Target, mouse thymic stromal lymphopoietin: YNFSNCNFTSITKIYCNIIFHDLTGDLKGAKFEQIEDCESKPACLLKIEYYTLNPIPGCPSLPDKTFARRTREALNDHCPGYPETERNDGTQEMAQEVQNICLNQTSQILRLWYSFMQSPE

Starting design, an 83-residue minibinder: MVEEKKKELREILDKHEDELMEVVREYKKEGISKKNILHGVHDVIMKYARGVLQNLTDEEFAKVFSVIPEYIEKYSKKIDEVQ

The predicted pose of the binder on its target:
């Protein structure tokens, strides 16, 4: 999907008023070094979508978190033609939740949103 | 009005400048990188901006929101000036 089609103003507004507060509420002040970054608003949305909506080992709950559901809703609502992608549910019940892995991933997503806001369209 | 909201946003951010500078000085004293200091500054700015940024049309939001990058750049320079 080409994220250049998105309404970036609408998405920025939803981030600032809703998703930011869900993300920071989940982090509860935890801080991690930013590893992932992006250089344009479409490139940032690509990474945000990828890292938010796909479960990772140690954090199978990630796509079900409130900020993740609201990210999916924002993309569905403001990215024309964005496909309703099924989450990667290839993980079985064997993946165990590790709090620091979830917090680190959540922190990376928050920092990708910071880069999104600062990046050109 | 967009200009009234921009003025309100600037006033709120200016009112909390001493708090933001204390965060900058404390983080720099702890050896935290400029990038991570700016992340912290951004998070505080977003917390205080919430009330002003609500209930705006997309056009109004884009105009009022433009104040935020100005303040990020201001603190980017202030981080360089501390110590």
């Amino acid at each position: 999907y080409n994220f250049s089609n998105c309404n970036f103003t609408s998405i920025t507004k939803i981030y600032c008023n809703i998703i930011f507060h869900d993300l920071t509420g989940d982090l509860k002040g935890a801080k991690f070094e930013q590893i992932e970054d992006c250089e344009s608003k479409p490139a940032c949305l690509l990474k945000i979508e990828y890292y938010t909506l796909n479960p990772i080992p140690g954090c199978p709950s990630l796509p079900d978190k409130t900020f993740a559901r609201r990210t999916r809703e924002a993309l569905n609502d403001h990215c024309p033609g964005y496909p309703e992608t099924e989450r990667n549910d290839g993980t079985q019940e064997m993946a165990q939740e590790v709090q620091n892995i979830c917090l680190n991933q959540t922190s990376q997503i928050l920092r990708l949103w910071y880069s999104f806001m600062q990046s050109p369209e | 009005m967009v200009e009234e909201k921009k003025k309100e946003l600037r006033e709120i951010l200016d009112k909390h400048e001493d708090e933001l500078m204390e965060v900058v000085r404390e983080y720099k004293k702890e050896g935290i990188s400029k990038k991570n200091i700016l992340h912290g500054v951004h998070d505080v700015i977003m917390k205080y901006a919430r009330g002003v940024l609500q209930n705006l049309t997309d056009e109004e939001f884009a105009k009022v929101f433009s104040v935020i990058p100005e303040y990020i750049e201001k603190y980017s320079k202030k981080i360089d000036e501390v110590q």

The site is mostly helical. One stretch of the target runs from Thr9 to His21, another from Leu110 to Gln118, and a loop adds Gln34 and Asp37. The binder meets this surface mainly through helices 2 and 3. All structures and effects on binding described here are computed predictions, not laboratory measurements. Each variant is compared with its parent, the best design so far.

Q: Binder Leu56 makes a backbone hydrogen bond to target Lys13, Thr57 grazes that lysine, and Phe61 rests against target Thr12, Lys13 and Cys16. What follows from Leu56 to Trp, Thr57 to Phe and Phe61 to Leu?

A: The modelled interaction gets much weaker, and the binder has no reliable placement. Shrinking Phe61 while enlarging the adjoining loop may spoil the fit, though the effects cannot be separated.

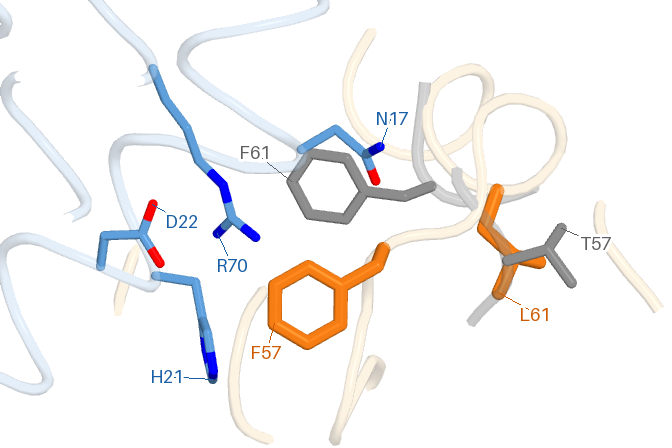
Phe61 to Leu and Thr57 to Phe, with old side chains gray, new ones orange, and target Asn17, His21, Asp22 and Arg70 blue. These views use one predicted model apiece and draw its polar contacts as dashes; a bond that most other predictions lack is treated as absent in the text.

Q: Binder His42 touches target Tyr114 and Met117, and Met46 touches target Cys16 and Phe20. Arg50 hydrogen-bonds to target Asn17 and His21, while Asp58 bonds to target Ser10 and Lys13. How do His42 to Met, Met46 to Asp, Arg50 to Lys and Asp58 to Pro fare?

A: The calculation strongly disfavors them and settles on no clear arrangement. Plausibly, a carboxylate suits the nonpolar patch at target Phe20 poorly, and proline cannot replace the salt bridge to target Lys13.

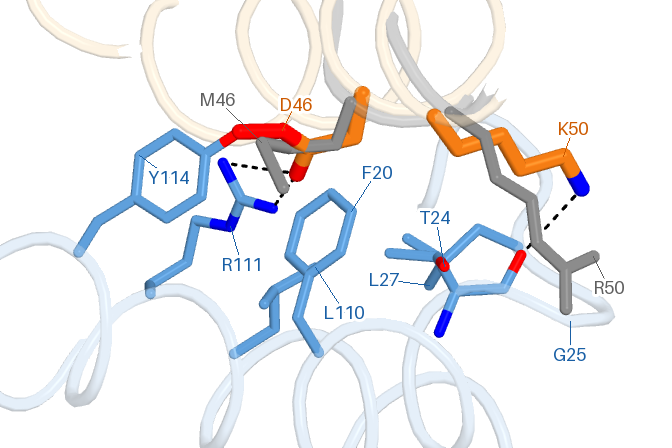
Met46 to Asp and Arg50 to Lys, with target Phe20, Thr24, Arg111 and Tyr114.

Q: Binder His39 lies against target Gln34, Arg111 and Tyr114, and Gln54 brushes target Asn17. What happens with His39 to Asp and Gln54 to Tyr, plus Arg50 to Leu and Asp58 to Thr at the polar contacts just described?

A: This variant is predicted to impair binding severely. Its placement is uncertain, perhaps because polar contacts are disturbed all along the interface.

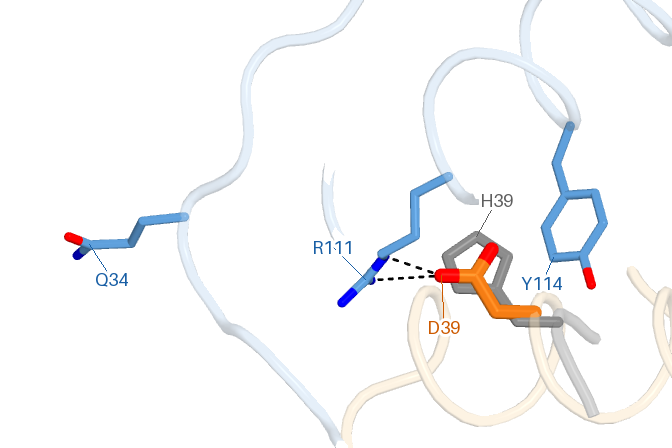
His39 to Asp, with target Gln34, Arg111 and Tyr114.

Q: The next replacements are His42 to Ile beside target Tyr114, Arg50 to Leu beside target His21, and Leu56 to Trp and Phe61 to Trp beside target Lys13. What is the effect?

A: A much weaker modelled interaction results, so the starting design remains the parent. No trustworthy complex emerges to show why, although the tryptophans may crowd this end of the site.

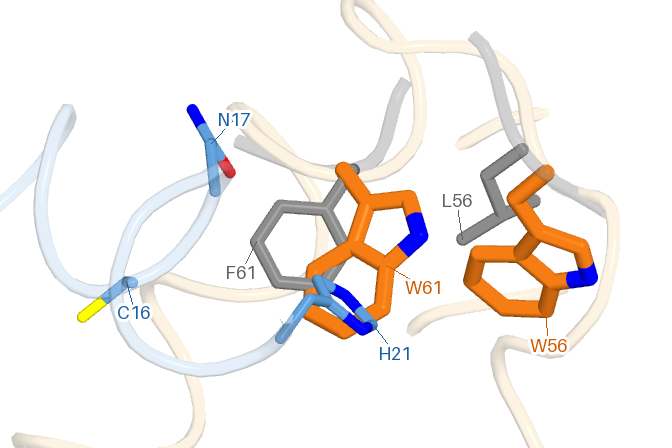
Phe61 to Trp and Leu56 to Trp, with target Cys16, Asn17 and His21.

Q: Binder Leu53 makes a backbone hydrogen bond to target Asn17. What comes of Leu53 to Trp, together with His39 to Phe by target Tyr114, Met46 to Leu by target Phe20 and Arg50 to Pro by target His21?

A: The modelled interaction gets stronger, and this variant becomes the parent. Phe39 keeps the histidine's packing without its hydrogen bond to target Gln34. Leu46 adds target Tyr15, to which binder His42 now hydrogen-bonds. Trp53 covers target Cys16 and bonds to Asn17, while Pro50 gives up the arginine's hydrogen bonds. Better nonpolar packing probably outweighs those losses, but no single replacement can be credited.

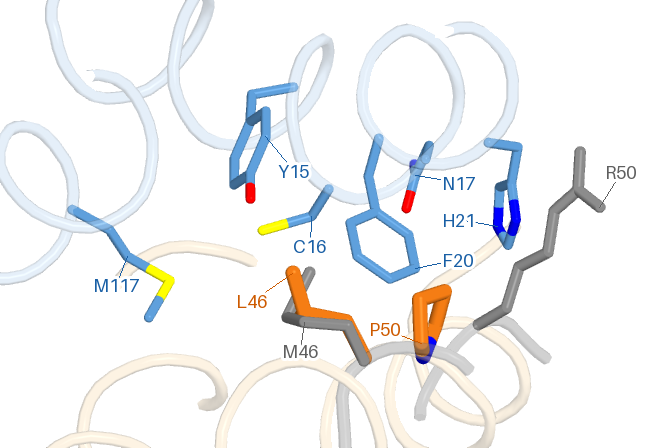
Met46 to Leu and Arg50 to Pro, with target Tyr15, Cys16, Asn17, Phe20 and His21.

Q: Binder Asn36 has no steady partner, while Asp43 touches target Phe20 and forms a salt bridge with Arg111. How do Asn36 to Tyr and Asp43 to Glu fare, alongside Phe39 to Trp by target Tyr114 and Leu56 to Trp by target Lys13?

A: They are heavily disfavored by the calculation. Tyr36 gains bonds to the target's loop backbone, and Glu43 pairs with target Lys31. However, Trp39 trades target Gln34, Arg111 and Tyr114 for Leu110, suggesting that its ring is too large for the phenylalanine's niche.

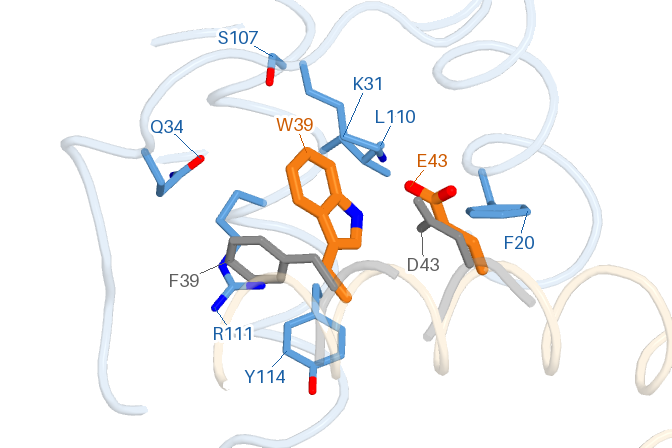
Phe39 to Trp and Asp43 to Glu, with target Phe20, Lys31, Leu110, Arg111 and Tyr114.

Q: Binder Ile32 makes no lasting contact, Asp43 pairs with target Arg111, and Phe65 touches target Thr12 and Met117. What about Ile32 to Tyr, Asp43 to Asn and Phe65 to Tyr?

A: Together they are predicted to improve binding slightly, and all are carried forward. Asn43 stays against target Phe20 without the salt bridge, Tyr65 keeps only target Met117, and Tyr32 skims target Phe32. Binder Phe39 now reaches target Leu110, which may help, but the contacts do not clearly explain the gain.

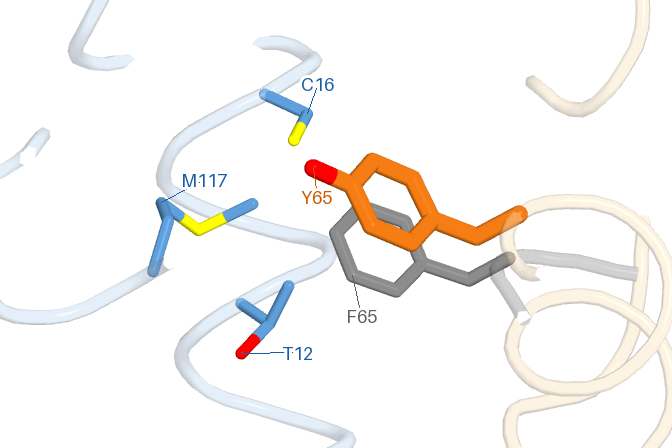
Phe65 to Tyr, with target Thr12, Cys16 and Met117.

Q: Glu22 to Lys, Ser66 to Lys and Ile68 to Val replace binder residues with no steady target contact. What do they do?

A: Predicted binding is essentially unchanged, and the parent is kept. The new side chains also stay clear of the target, which probably explains the indifference.

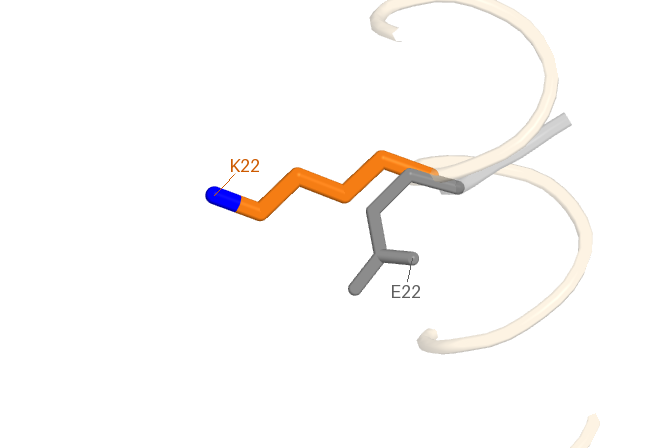
Glu22 to Lys, with no target residue near enough to draw.

Q: Binder Lys35 forms a salt bridge with target Asp37. What results from Lys35 to Gln, combined with His42 to Tyr by target Tyr114, Leu46 to Trp by target Tyr15, Cys16 and Phe20, and Pro50 to Met near target His21?

A: The calculation disfavors this variant by a wide margin and cannot place it reliably. Larger rings at 42 and 46 may hold helix 2 off the target, and glutamine lacks the charge for the salt bridge.

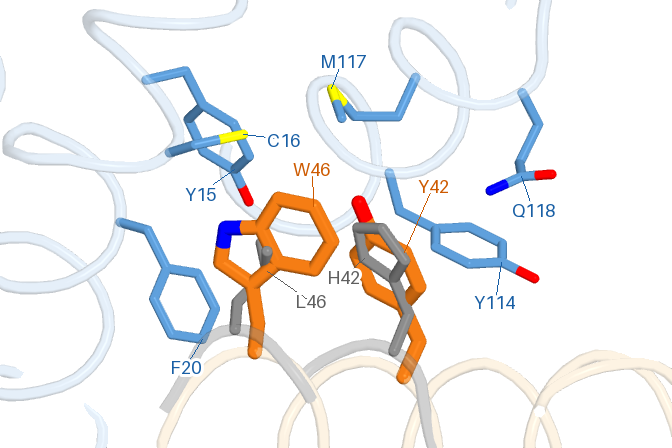
Leu46 to Trp and His42 to Tyr, with target Tyr15, Phe20, Tyr114 and Met117.

Q: Binder Tyr32 skims target Phe32, Phe39 sits against target Leu110, Arg111 and Tyr114, and Leu46 and Trp53 share target Cys16. How do Tyr32 to Met, Phe39 to Asn, Leu46 to Asp and Trp53 to Met turn out?

A: The modelled interaction becomes far weaker, and the binder shifts position. Asn39 and Asp46 both engage target Arg111, while Met53 moves to target Phe20. These contacts apparently cannot make up for the nonpolar packing that held helix 2 in place.

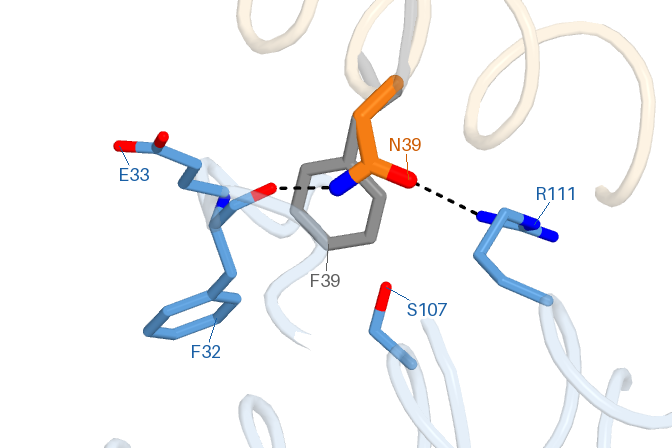
Phe39 to Asn, with target Phe32, Glu33, Ser107 and Arg111.

Q: Binder Phe39 and His42 both touch target Tyr114, Trp53 covers target Cys16, and Asp58 pairs with target Lys13. What follows from Phe39 to Glu, His42 to Ile, Trp53 to Asn and Asp58 to Asn?

A: Binding is predicted to be greatly impaired, with no dependable complex. Removing aromatic packing and a salt bridge together is a likely cause.

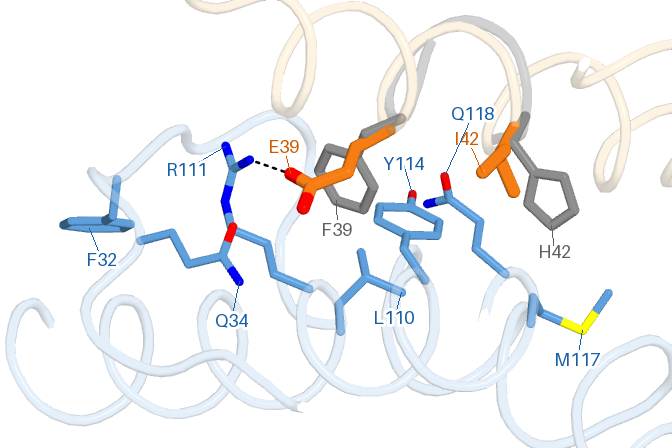
Phe39 to Glu and His42 to Ile, with target Leu110, Arg111, Tyr114 and Met117.

Q: Tyr27 to Lys in helix 1, and Ile68 to Val, Ile72 to Asp and Ile79 to Val in helix 3, alter residues without steady target contacts in the parent. What is the result?

A: The calculation favors this variant, which becomes the parent. Of the new residues, only Asp72 even brushes the target, at Gln118. Elsewhere, binder Pro50 settles against target His21 and binder His42 leaves target Met117. The contacts do not explain the gain; a subtle adjustment of the binder's helices is one possibility.

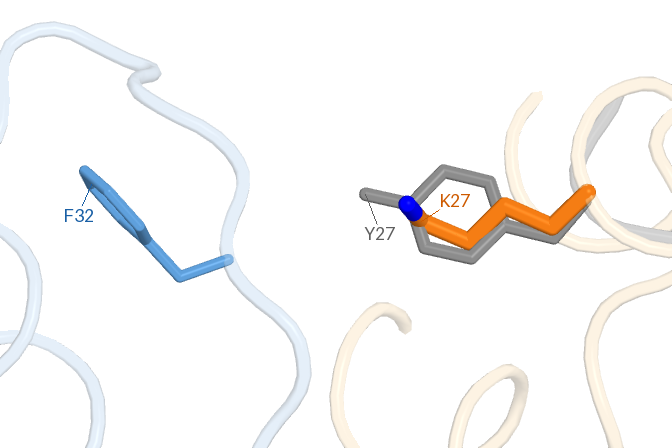
Tyr27 to Lys, with target Phe32.

Q: Binder Leu38 grazes target Tyr114, Asn43 and Leu46 lie against target Phe20, and Pro50 meets target His21. How do Leu38 to Ile, Asn43 to Lys, Leu46 to Gln and Pro50 to Arg compare?

A: The modelled interaction stays about level, so the parent stands. Lys43 and Gln46 still touch target Phe20, Arg50 bonds to the backbone of target Asn17, and binder His42 picks up target Tyr15 as position 46 loses it. Long polar side chains can apparently pack here too, though gains and losses may be cancelling.

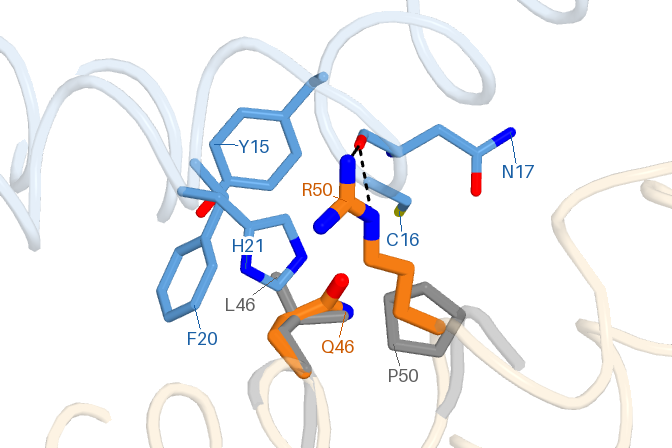
Leu46 to Gln and Pro50 to Arg, with target Tyr15, Cys16, Asn17, Phe20 and His21.

Q: Binder Val52 has no steady partner, Asp58 and Phe61 both meet target Lys13, and Tyr65 touches target Met117. What comes of Val52 to Phe, Asp58 to Pro, Phe61 to Arg and Tyr65 to Phe?

A: Predicted binding falls sharply, and the binder's position becomes uncertain. Removing an acid and adding a positive charge beside target Lys13 could turn attraction into repulsion. Phe65 is a less likely cause, since earlier parents carry it.

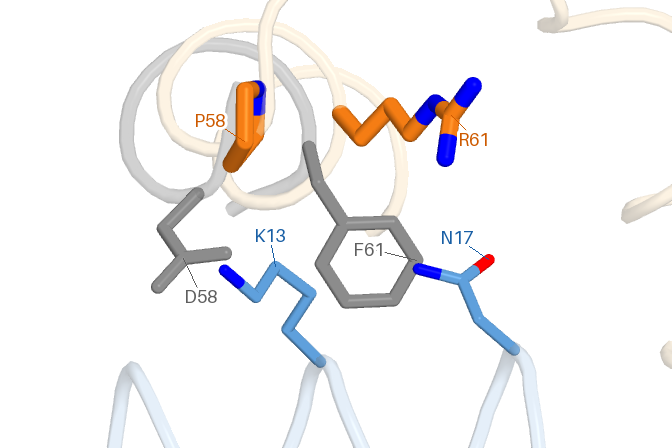
Asp58 to Pro and Phe61 to Arg, with target Lys13 and Asn17.

Q: Binder Glu30 makes no lasting contact, Pro50 meets target His21, Gln54 brushes target Asn17, and Phe61 rests on target Thr12, Lys13 and Cys16. What about Glu30 to Pro, Pro50 to Gln, Gln54 to Tyr and Phe61 to Tyr?

A: The modelled interaction gets much weaker, even though Gln50 hydrogen-bonds to target Asn17 and His21. Tyr61 loses target Cys16, and binder Asp58 loses target Thr9. The added hydroxyl at 61 may fit poorly, or Pro30 may distort helix 1.

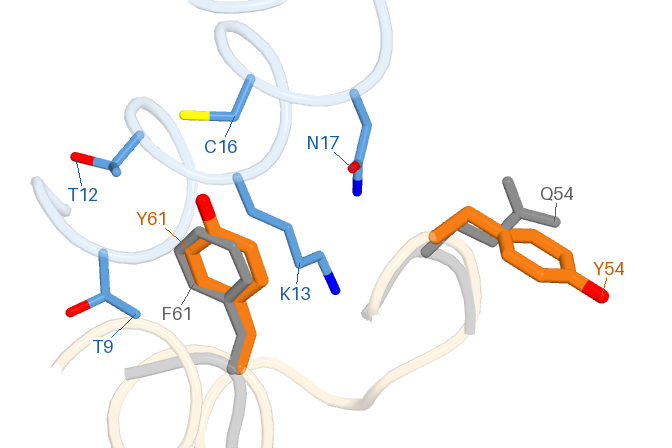
Phe61 to Tyr and Gln54 to Tyr, with target Thr9, Thr12, Lys13, Cys16 and Asn17.

The best design overall is predicted to bind far better than the start. It carries Tyr27 to Lys, Ile32 to Tyr, His39 to Phe, Asp43 to Asn, Met46 to Leu, Arg50 to Pro, Leu53 to Trp, Phe65 to Tyr, Ile68 to Val, Ile72 to Asp and Ile79 to Val.

Its sequence: MVEEKKKELREILDKHEDELMEVVREKKKEGYSKKNILFGVHNVILKYAPGVWQNLTDEEFAKVYSVVPEYDEKYSKKVDEVQ

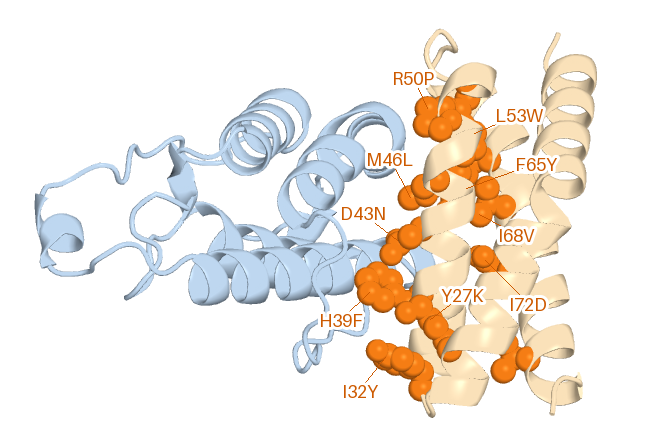
The final complex, with the target pale blue, the binder pale orange and side chains that differ from the start as orange spheres.

Because the replacements come in groups, preferences at single positions are inferences. The predictions favor a largely nonpolar face on helix 2: Phe39 against target Leu110, Arg111 and Tyr114, a medium-sized uncharged residue such as Leu46 against target Cys16 and Phe20, and Trp53 over target Cys16 and Asn17. They also favor keeping binder Lys35 opposite target Asp37, His42 on target Tyr114, Asp58 and Phe61 around target Lys13, and an aromatic ring at 65 on target Met117. Binder positions 43 and 50 accept more variety. The predictions disfavor combinations that put an acid or tryptophan at 39 or 46, put tryptophan at 56, or replace His42, Asp58 or Phe61.